The target was Gp61 of mycobacteriophage D29.

Target sequence: MNRVAVIGNTNWQNKRKVQETLQMLKKKFGEELIVVGAGGNEGANSMVRKYALEFAIQYEEYNPSFSGYNMYSAMPESYYGKSYHFSQLHHRMKLIAERCDYMMILTNEMQLDPVLQTAWTKTKKLNKPVVILG

Starting nanobody, numbered sequentially along the chain: QVQLVESGGGLVQAGGSLRLSCAASGYTSDLEAMGWFRQAPGKEREGVAAMILPFGIPLYADSVKGRFTISRDKGKNTVYLQMDSLKPEDTATYYCAAAYRFDGFENWDHWGQGTQVTVSS

A model of the two together, with the target as the first chain:
Amino acid sequence: MNRVAVIGNTNWQNKRKVQETLQMLKKKFGEELIVVGAGGNEGANSMVRKYALEFAIQYEEYNPSFSGYNMYSAMPESYYGKSYHFSQLHHRMKLIAERCDYMMILTNEMQLDPVLQTAWTKTKKLNKPVVILG
Amino acid sequence: QVQLVESGGGLVQAGGSLRLSCAASGYTSDLEAMGWFRQAPGKEREGVAAMILPFGIPLYADSVKGRFTISRDKGKNTVYLQMDSLKPEDTATYYCAAAYRFDGFENWDHWGQGTQVTVSS
Repeated sequence: MNRVAVIGNTNWQNKRKVQETLQMLKKKFGEELIVVGAGGNEGANSMVRKYALEFAIQYEEYNPSFSGYNMYSAMPESYYGKSYHFSQLHHRMKLIAERCDYMMILTNEMQLDPVLQTAWTKTKKLNKPVVILG
Repeated sequence: QVQLVESGGGLVQAGGSLRLSCAASGYTSDLEAMGWFRQAPGKEREGVAAMILPFGIPLYADSVKGRFTISRDKGKNTVYLQMDSLKPEDTATYYCAAAYRFDGFENWDHWGQGTQVTVSS
């Protein structure tokens, strides 16, 4: 199986680019492809989930509430207000970088936001292929 | 601080083949893509083929799909363009290019000096 993380900005609007990216990966990796997503309800990460499922691509998700630690641990009070602690956003990205074999980051910004920067930096440190599209 | 050197151009009859090479040197570790563009006299430069280097994924312009193949040496910053079934309309100056951020055939950062390909009838 080939795990390709596809993650990006919450302000990403270009649905066609997400579709094209997933189709390109499906052509490259075939039935061995698993897309690893970051979850959420906005932007690139939401589109990645939607189109991976629509294209029948195997899909795994690490949303900000997901942790490699005991899932039955008490959640921070911000969890009830749908707010994530900043460290949870960064931790999720480190888990994605450790899980994937390849990473693609979708952004129309010249600089990566801090959470995407964490994903990029960890993936590079693990000597895994990473590209920034957009 | 990236240098691109093309080679392999020339004159060939229609239906023939040529192989172009492009060697990249300098600070190449941050390059996301290398590719080929072409420009015929009086026309705008157009993308021909590109490779997303970390993934080894090729992309092609519609006009060359099935005839041209982009490839690379493993562990080296050299890309090749195998051009088969050449047509007179493929006549152009071919440029190697490199990009730090892949966005199809847009926004390429470094360019070679070009090599002439001429396809005669």

All structures and binding outcomes here were predicted by a computer model, not measured.

## Round 1: F102M

The binder's F102, in CDR3, lay against target L133. With methionine there, the design ranked about the same as the parent, which was kept. The L133 contact gave way to a backbone hydrogen bond with target G134, and binder R101 gained a bond to the backbone of target M110. These may have offset the lost packing.

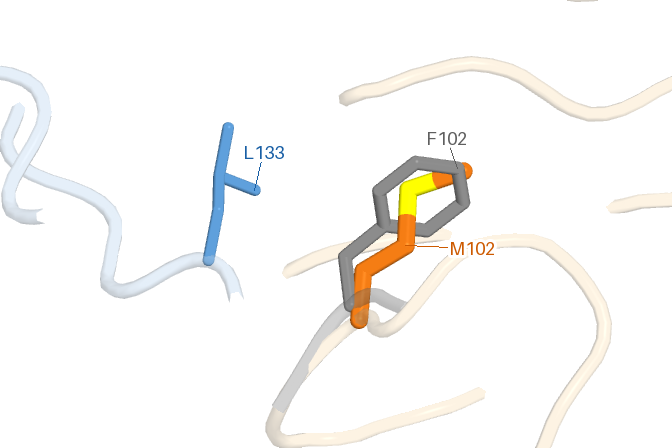
F102M beside target L133, with the old side chain gray, the new one orange and the target blue. Here and below, any dashes link polar atoms that lie close in one sampled model; only those that persist from model to model count as bonds in the text.

## Round 2: F55I+D103T

The binder's F55, in CDR2, nestled among target V4, L25, Y102, M103, M104, P129 and V131, while D103 in CDR3 formed a salt bridge with target K17 and touched G134. The double mutant ranked far worse, and the model could not place it reliably. Isoleucine may have underfilled the hydrophobic pocket, though either mutation could have been responsible.

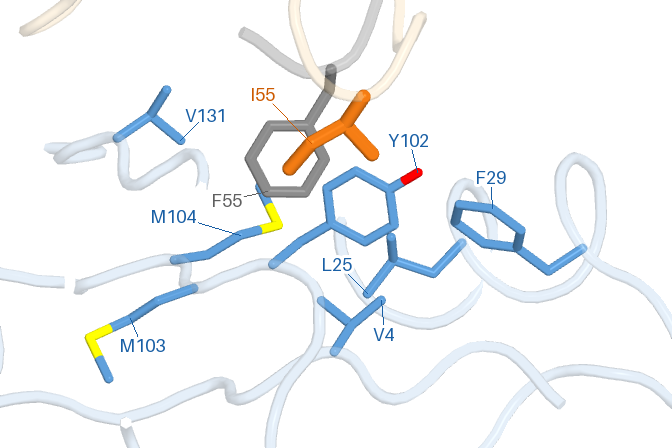
F55I among target V4, L25, Y102, M104 and V131.

## Round 3: I57F+L59E

In CDR2, I57 rested on target M24 and K28, and L59 only grazed target M24. Mutating both made the design far less likely to bind, by the model. No dependable complex emerged. A ring at 57 might have crowded the target helix, or the new charge might have suited M24 poorly.

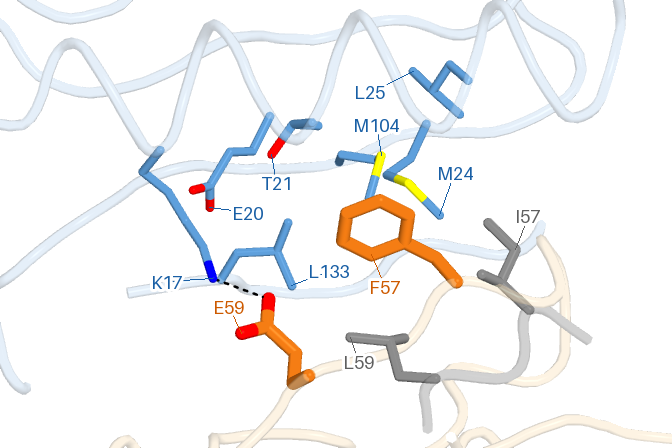
I57F+L59E near target E20, T21, M24 and L25.

## Round 4: P54Y

Tyrosine replaced the CDR2 proline that sat against target P129 and V131. This ranked far worse and left the binding geometry unresolved. The much larger side chain probably lacked room beside the target strand.

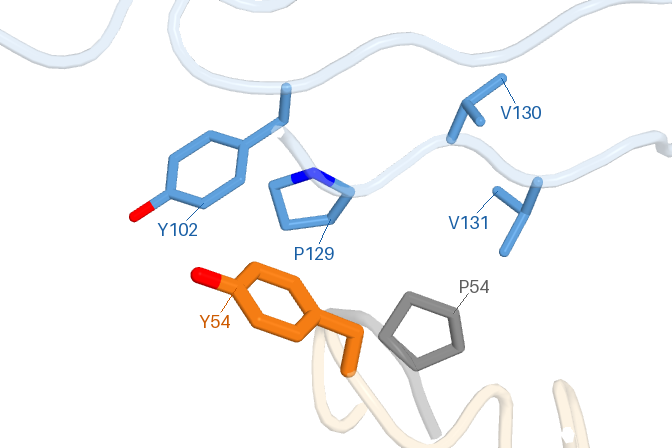
P54Y with target Y102, P129, V130 and V131.

## Round 5: I52G+D103K

The binder's I52, in CDR2, spanned target M24 and V131, and its D103 paired with target K17. The variant ranked far worse, with no trustworthy placement. Glycine removed a hydrophobic side chain and lysine would have put like charges together; either could explain the drop.

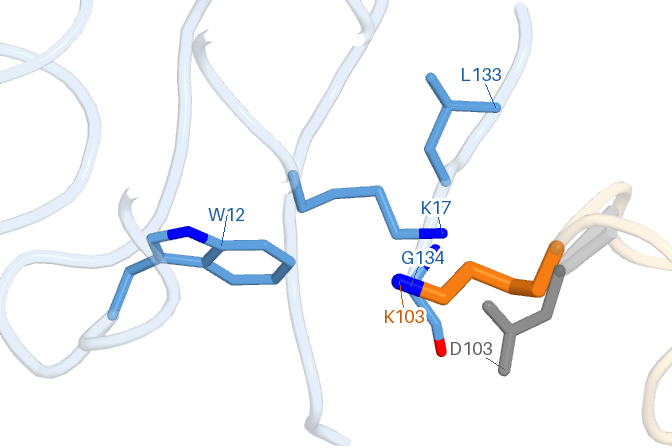
D103K laid onto the parent's pose, near target W12, K17, L133 and G134.

## Round 6: F102A

Alanine replaced the binder ring that covered target L133. By the model, binding became far less likely, and no clear pose was found. Since methionine had been tolerated, the position seemed to need nonpolar bulk, though not necessarily a ring.

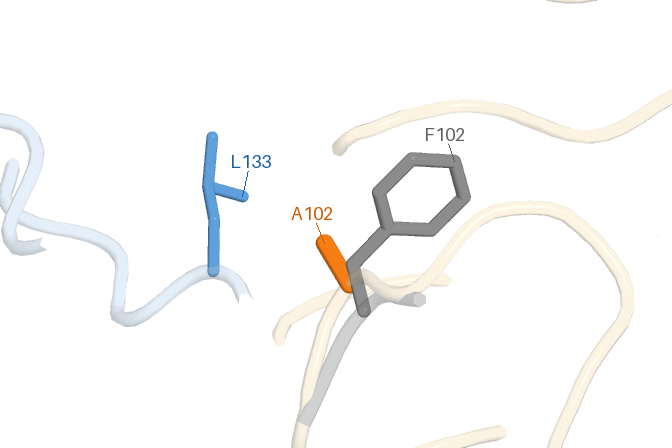
F102A laid onto the parent's pose, beside target L133.

## Round 7: E32Q

E32, in CDR1, touched target V131 and I132 and hydrogen-bonded to the I132 backbone. The glutamine version ranked better and became the parent. Q32 kept that bond and the V131 contact, while binder F102 gained a backbone bond to target I132 and binder P54 lost touch with target V131. A neutral amide, able to donate as well as accept hydrogen bonds, probably suited the strand's backbone better than a carboxylate.

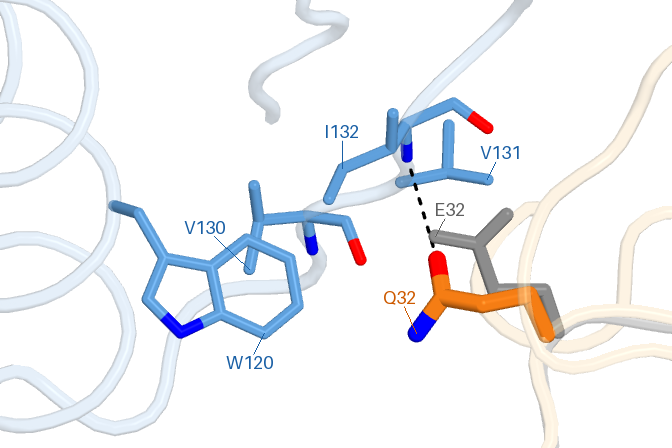
E32Q beside target W120, V130, V131 and I132.

## Round 8: D103N+W108Y

Both mutations fell in CDR3, where D103 paired with target K17 and W108 had no lasting contact with the target. The ranking hardly moved, and the parent stayed. N103 still touched target G134 but formed no salt bridge, suggesting that the charge pair was dispensable, unless W108Y compensated.

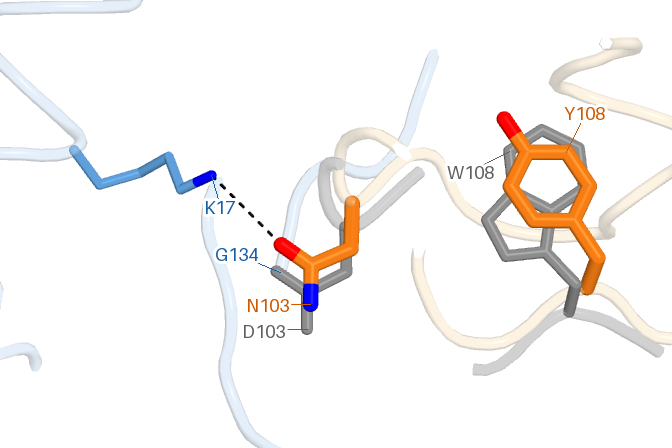
D103N+W108Y with target K17 and G134.

## Round 9: F55Y+G56S

Binder F55 filled the hydrophobic pocket, which in this parent included target F29, and its neighbor G56 brushed target K28. The pair of mutations ranked far worse, and the model settled on no convincing arrangement. Burying a hydroxyl may have been costly, or serine may have strained the loop.

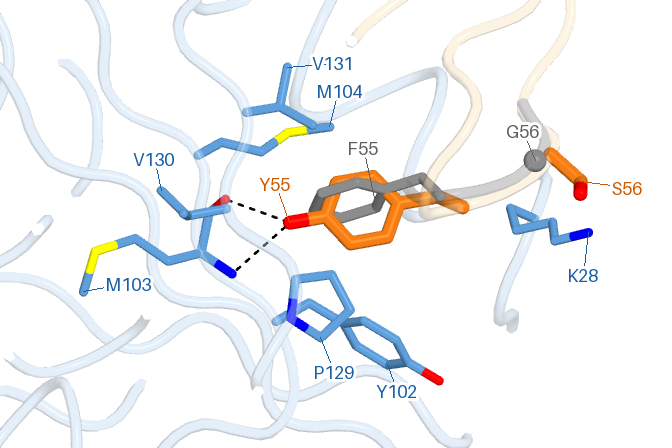
F55Y+G56S near target K28, Y102, M104 and V131.

## Round 10: F55L

Here the binder's pocket-filling F55, whose backbone also bonded to target K28, was mutated alone. Leucine made the design less likely to bind, by the model. It reached target Y102, M104 and V131 but lost V4, L25, F29, M103 and the K28 bond. Hydrophobicity alone was apparently no substitute for the ring's size and shape.

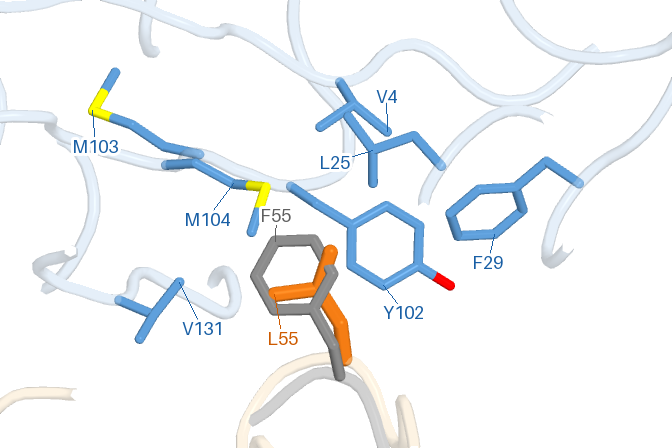
F55L among target V4, L25, F29, Y102, M104 and V131.

## Round 11: I52V

Valine shortened the binder side chain lying between target M24 and V131. The design ranked worse. V52 held on to V131 but no longer reached M24, a loss that seemingly outweighed a new contact between binder F55 and target P129.

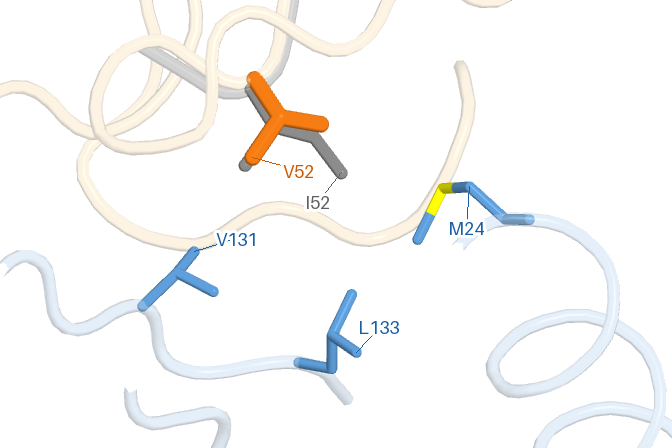
I52V with target M24, V131 and L133.

## Round 12: I57Y

Tyrosine took the place of binder I57, which leaned on target M24 and K28. The result ranked far worse and could not be positioned with confidence. Together with round 3, this suggested that aromatic rings fit poorly against that helix.

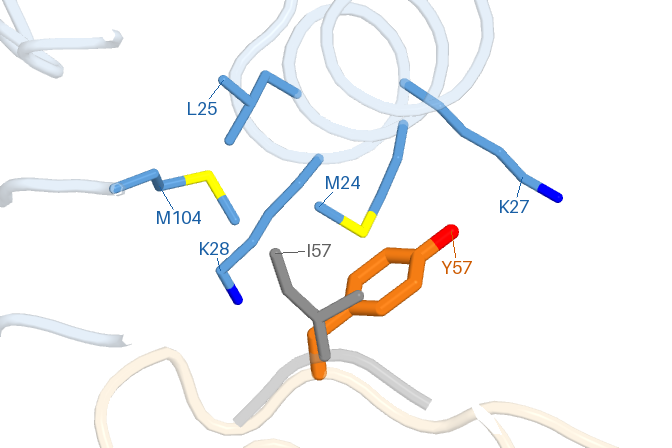
I57Y near target M24, L25, K27 and K28.

## Round 13: P54G+G56D

These mutations flanked binder F55: P54 touched target P129 and V130, and G56 skimmed target K28. The model judged the variant more likely to bind, and it became the parent, with E32Q retained.

G54 made only light contact with target Y102 and P129, and D56 bonded to target K28 through its backbone, with no salt bridge seen. Binder F55 traded target V4 and L25 for P129 and V130. The loop may have settled into a better fit toward the strand, but neither mutation could be credited alone.

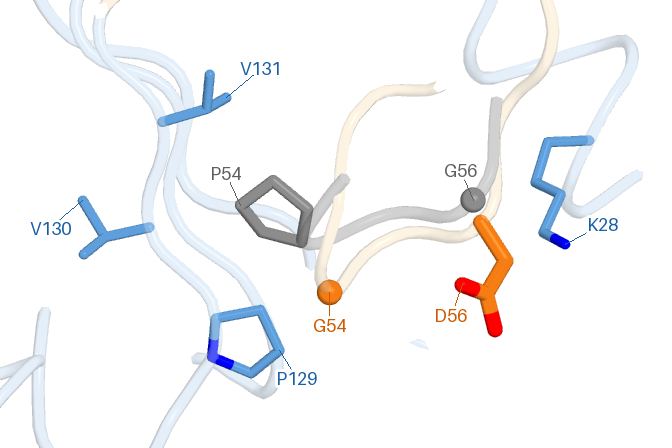
P54G+G56D with target K28, P129, V130 and V131.

## Round 14: F102Y+D103T

In this parent, binder F102 lay on target L133 and made backbone bonds with I132 and G134, while binder D103 paired with target K17. Changing both ranked far worse. The L133 and G134 packing survived, but the backbone bonds and salt bridge vanished, and binder F55 exchanged target V130 for L25. Given round 8, the lost backbone pairing was the likelier cause, whichever mutation disturbed it.

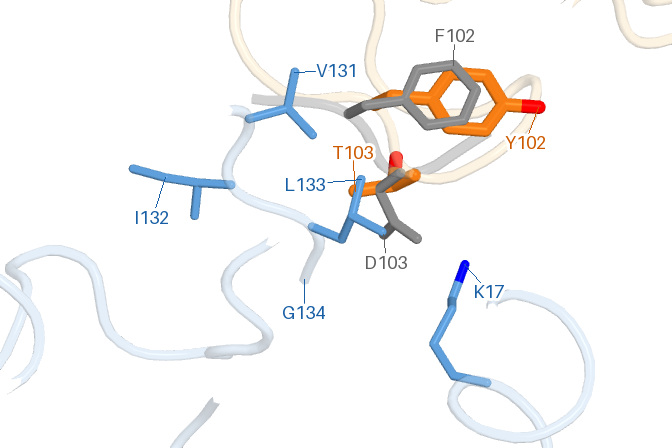
F102Y+D103T beside target K17, I132, L133 and G134.

## Round 15: Q32E+R101Q

Binder Q32 bonded to the target I132 backbone. R101, in CDR3, touched that same residue and bonded to the backbone of target T107 and E109. The mutant was far less likely to bind, by the model, which gave it no reliable orientation. Losing the amide donor, arginine's reach, or both may have loosened the interface.

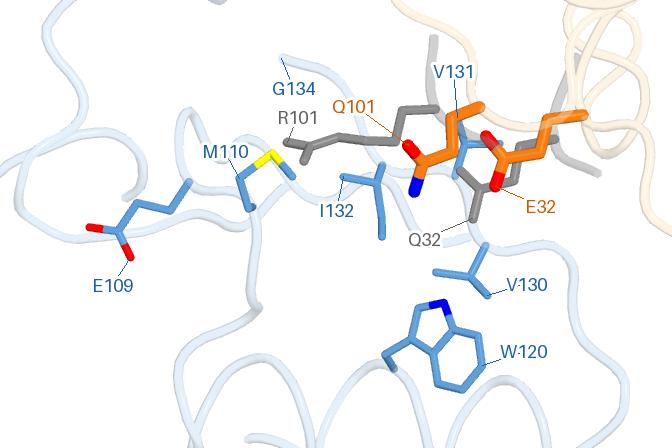
Q32E+R101Q near target E109, M110, V131 and I132.

## Round 16: Q32E

Binder Q32, set against target V131 and bonded to I132, was returned to glutamate on its own. This ranked far worse. E32 kept those contacts and added packing with I132, but binder F102 lost its backbone bonds to target I132 and G134, and binder F55 lost target V130. As in round 7, glutamine appeared to support the pairing of CDR3 with the target strand.

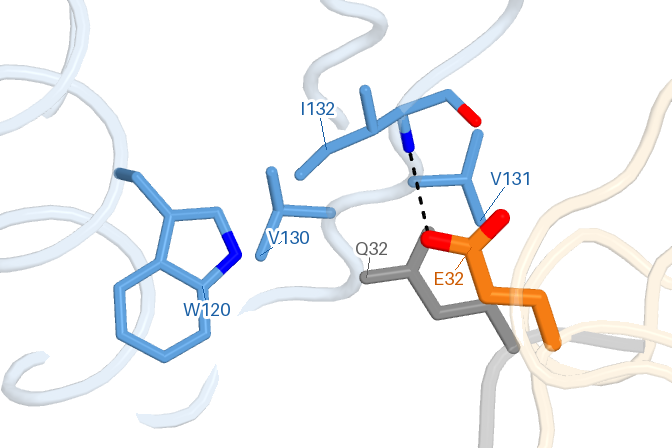
Q32E beside target W120, V130, V131 and I132.

## Round 17: D56T+D103V

The binder's D56 bonded through its backbone to target K28, and its D103 engaged target K17 and G134. Replacing both aspartates ranked worse. T56 preserved the K28 bond and V103 still touched G134, but the salt bridge disappeared, as did binder F102's bond to G134. A beta-branched residue at 103 may have upset the backbone, as threonine perhaps did in round 14, although D56T could also have contributed.

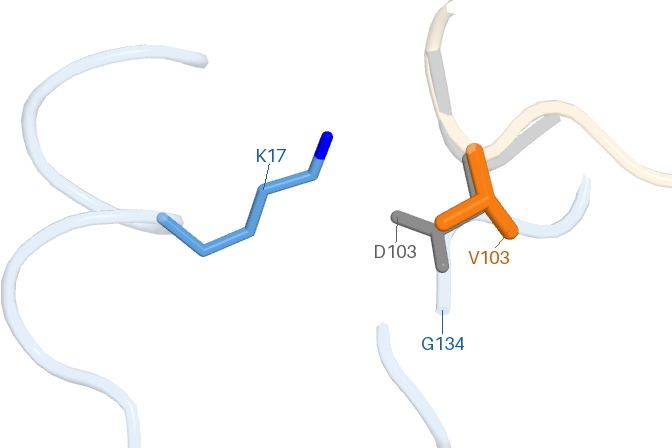
D103V with target K17 and G134.

## Round 18: D30E+F102H

D30, in CDR1, had no persistent target contact, whereas binder F102 ran along target I132, L133 and G134. The design ranked far worse. Histidine kept the phenylalanine's contacts, E30 just reached target W120 and K124, and binder D56 lost its bond to target K28. These small changes did not explain so large a drop, though a more polar ring may have suited L133 poorly.

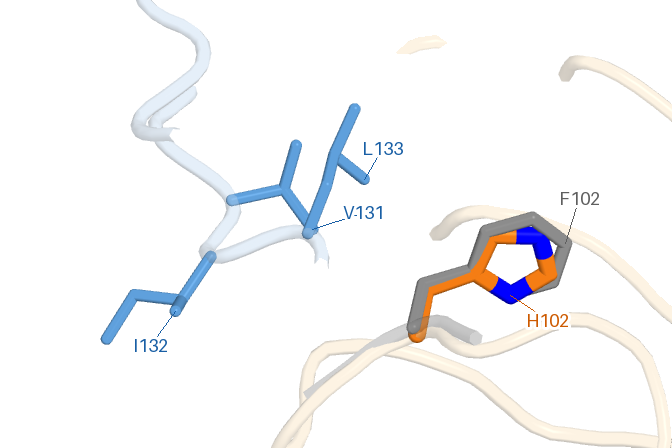
F102H beside target V131, I132 and L133.

## The best design and what the predictions favored

The best design carried E32Q+P54G+G56D. It ranked far better than the starting nanobody, and its interface was predicted with confidence.

Its sequence: QVQLVESGGGLVQAGGSLRLSCAASGYTSDLQAMGWFRQAPGKEREGVAAMILGFDIPLYADSVKGRFTISRDKGKNTVYLQMDSLKPEDTATYYCAAAYRFDGFENWDHWGQGTQVTVSS

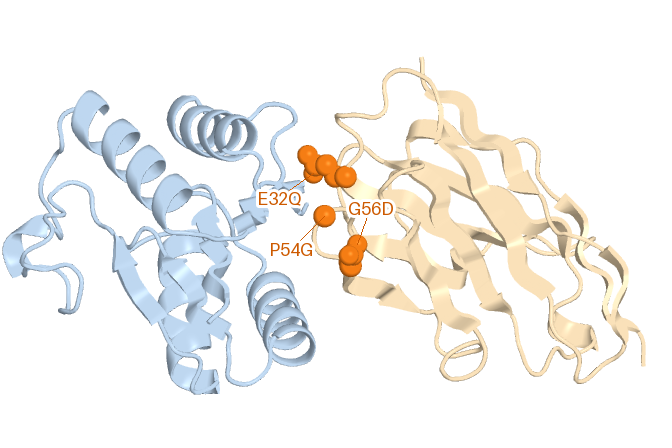
The whole final complex, with the target pale blue, the binder pale orange and the side chains that differ from the start as orange spheres.

The predictions favored a binder that combined hydrophobic packing from CDR2 with hydrogen bonding along the target's C-terminal strand. In CDR2, that meant phenylalanine at 55, against target Y102, M104 and V131, and isoleucines at 52 and 57, against target M24. G54 and D56 were favored as a pair. Smaller side chains at 52 or 55 and tyrosine at 54 or 57 were disfavored.

Along the strand, the model preferred a neutral amide to an acid at binder position 32, and a large nonpolar residue at 102. Alanine there was costly, and polar rings fared badly, though only in double mutants. Binder R101 tied down the backbone of target T107 and E109, but was never mutated alone. At binder position 103, aspartate or asparagine appeared acceptable, while every variant with threonine, valine or lysine ranked lower, always alongside another mutation. Overall, preserving the backbone pairing with target I132 and G134 seemed to matter more for predicted binding than the salt bridge to K17.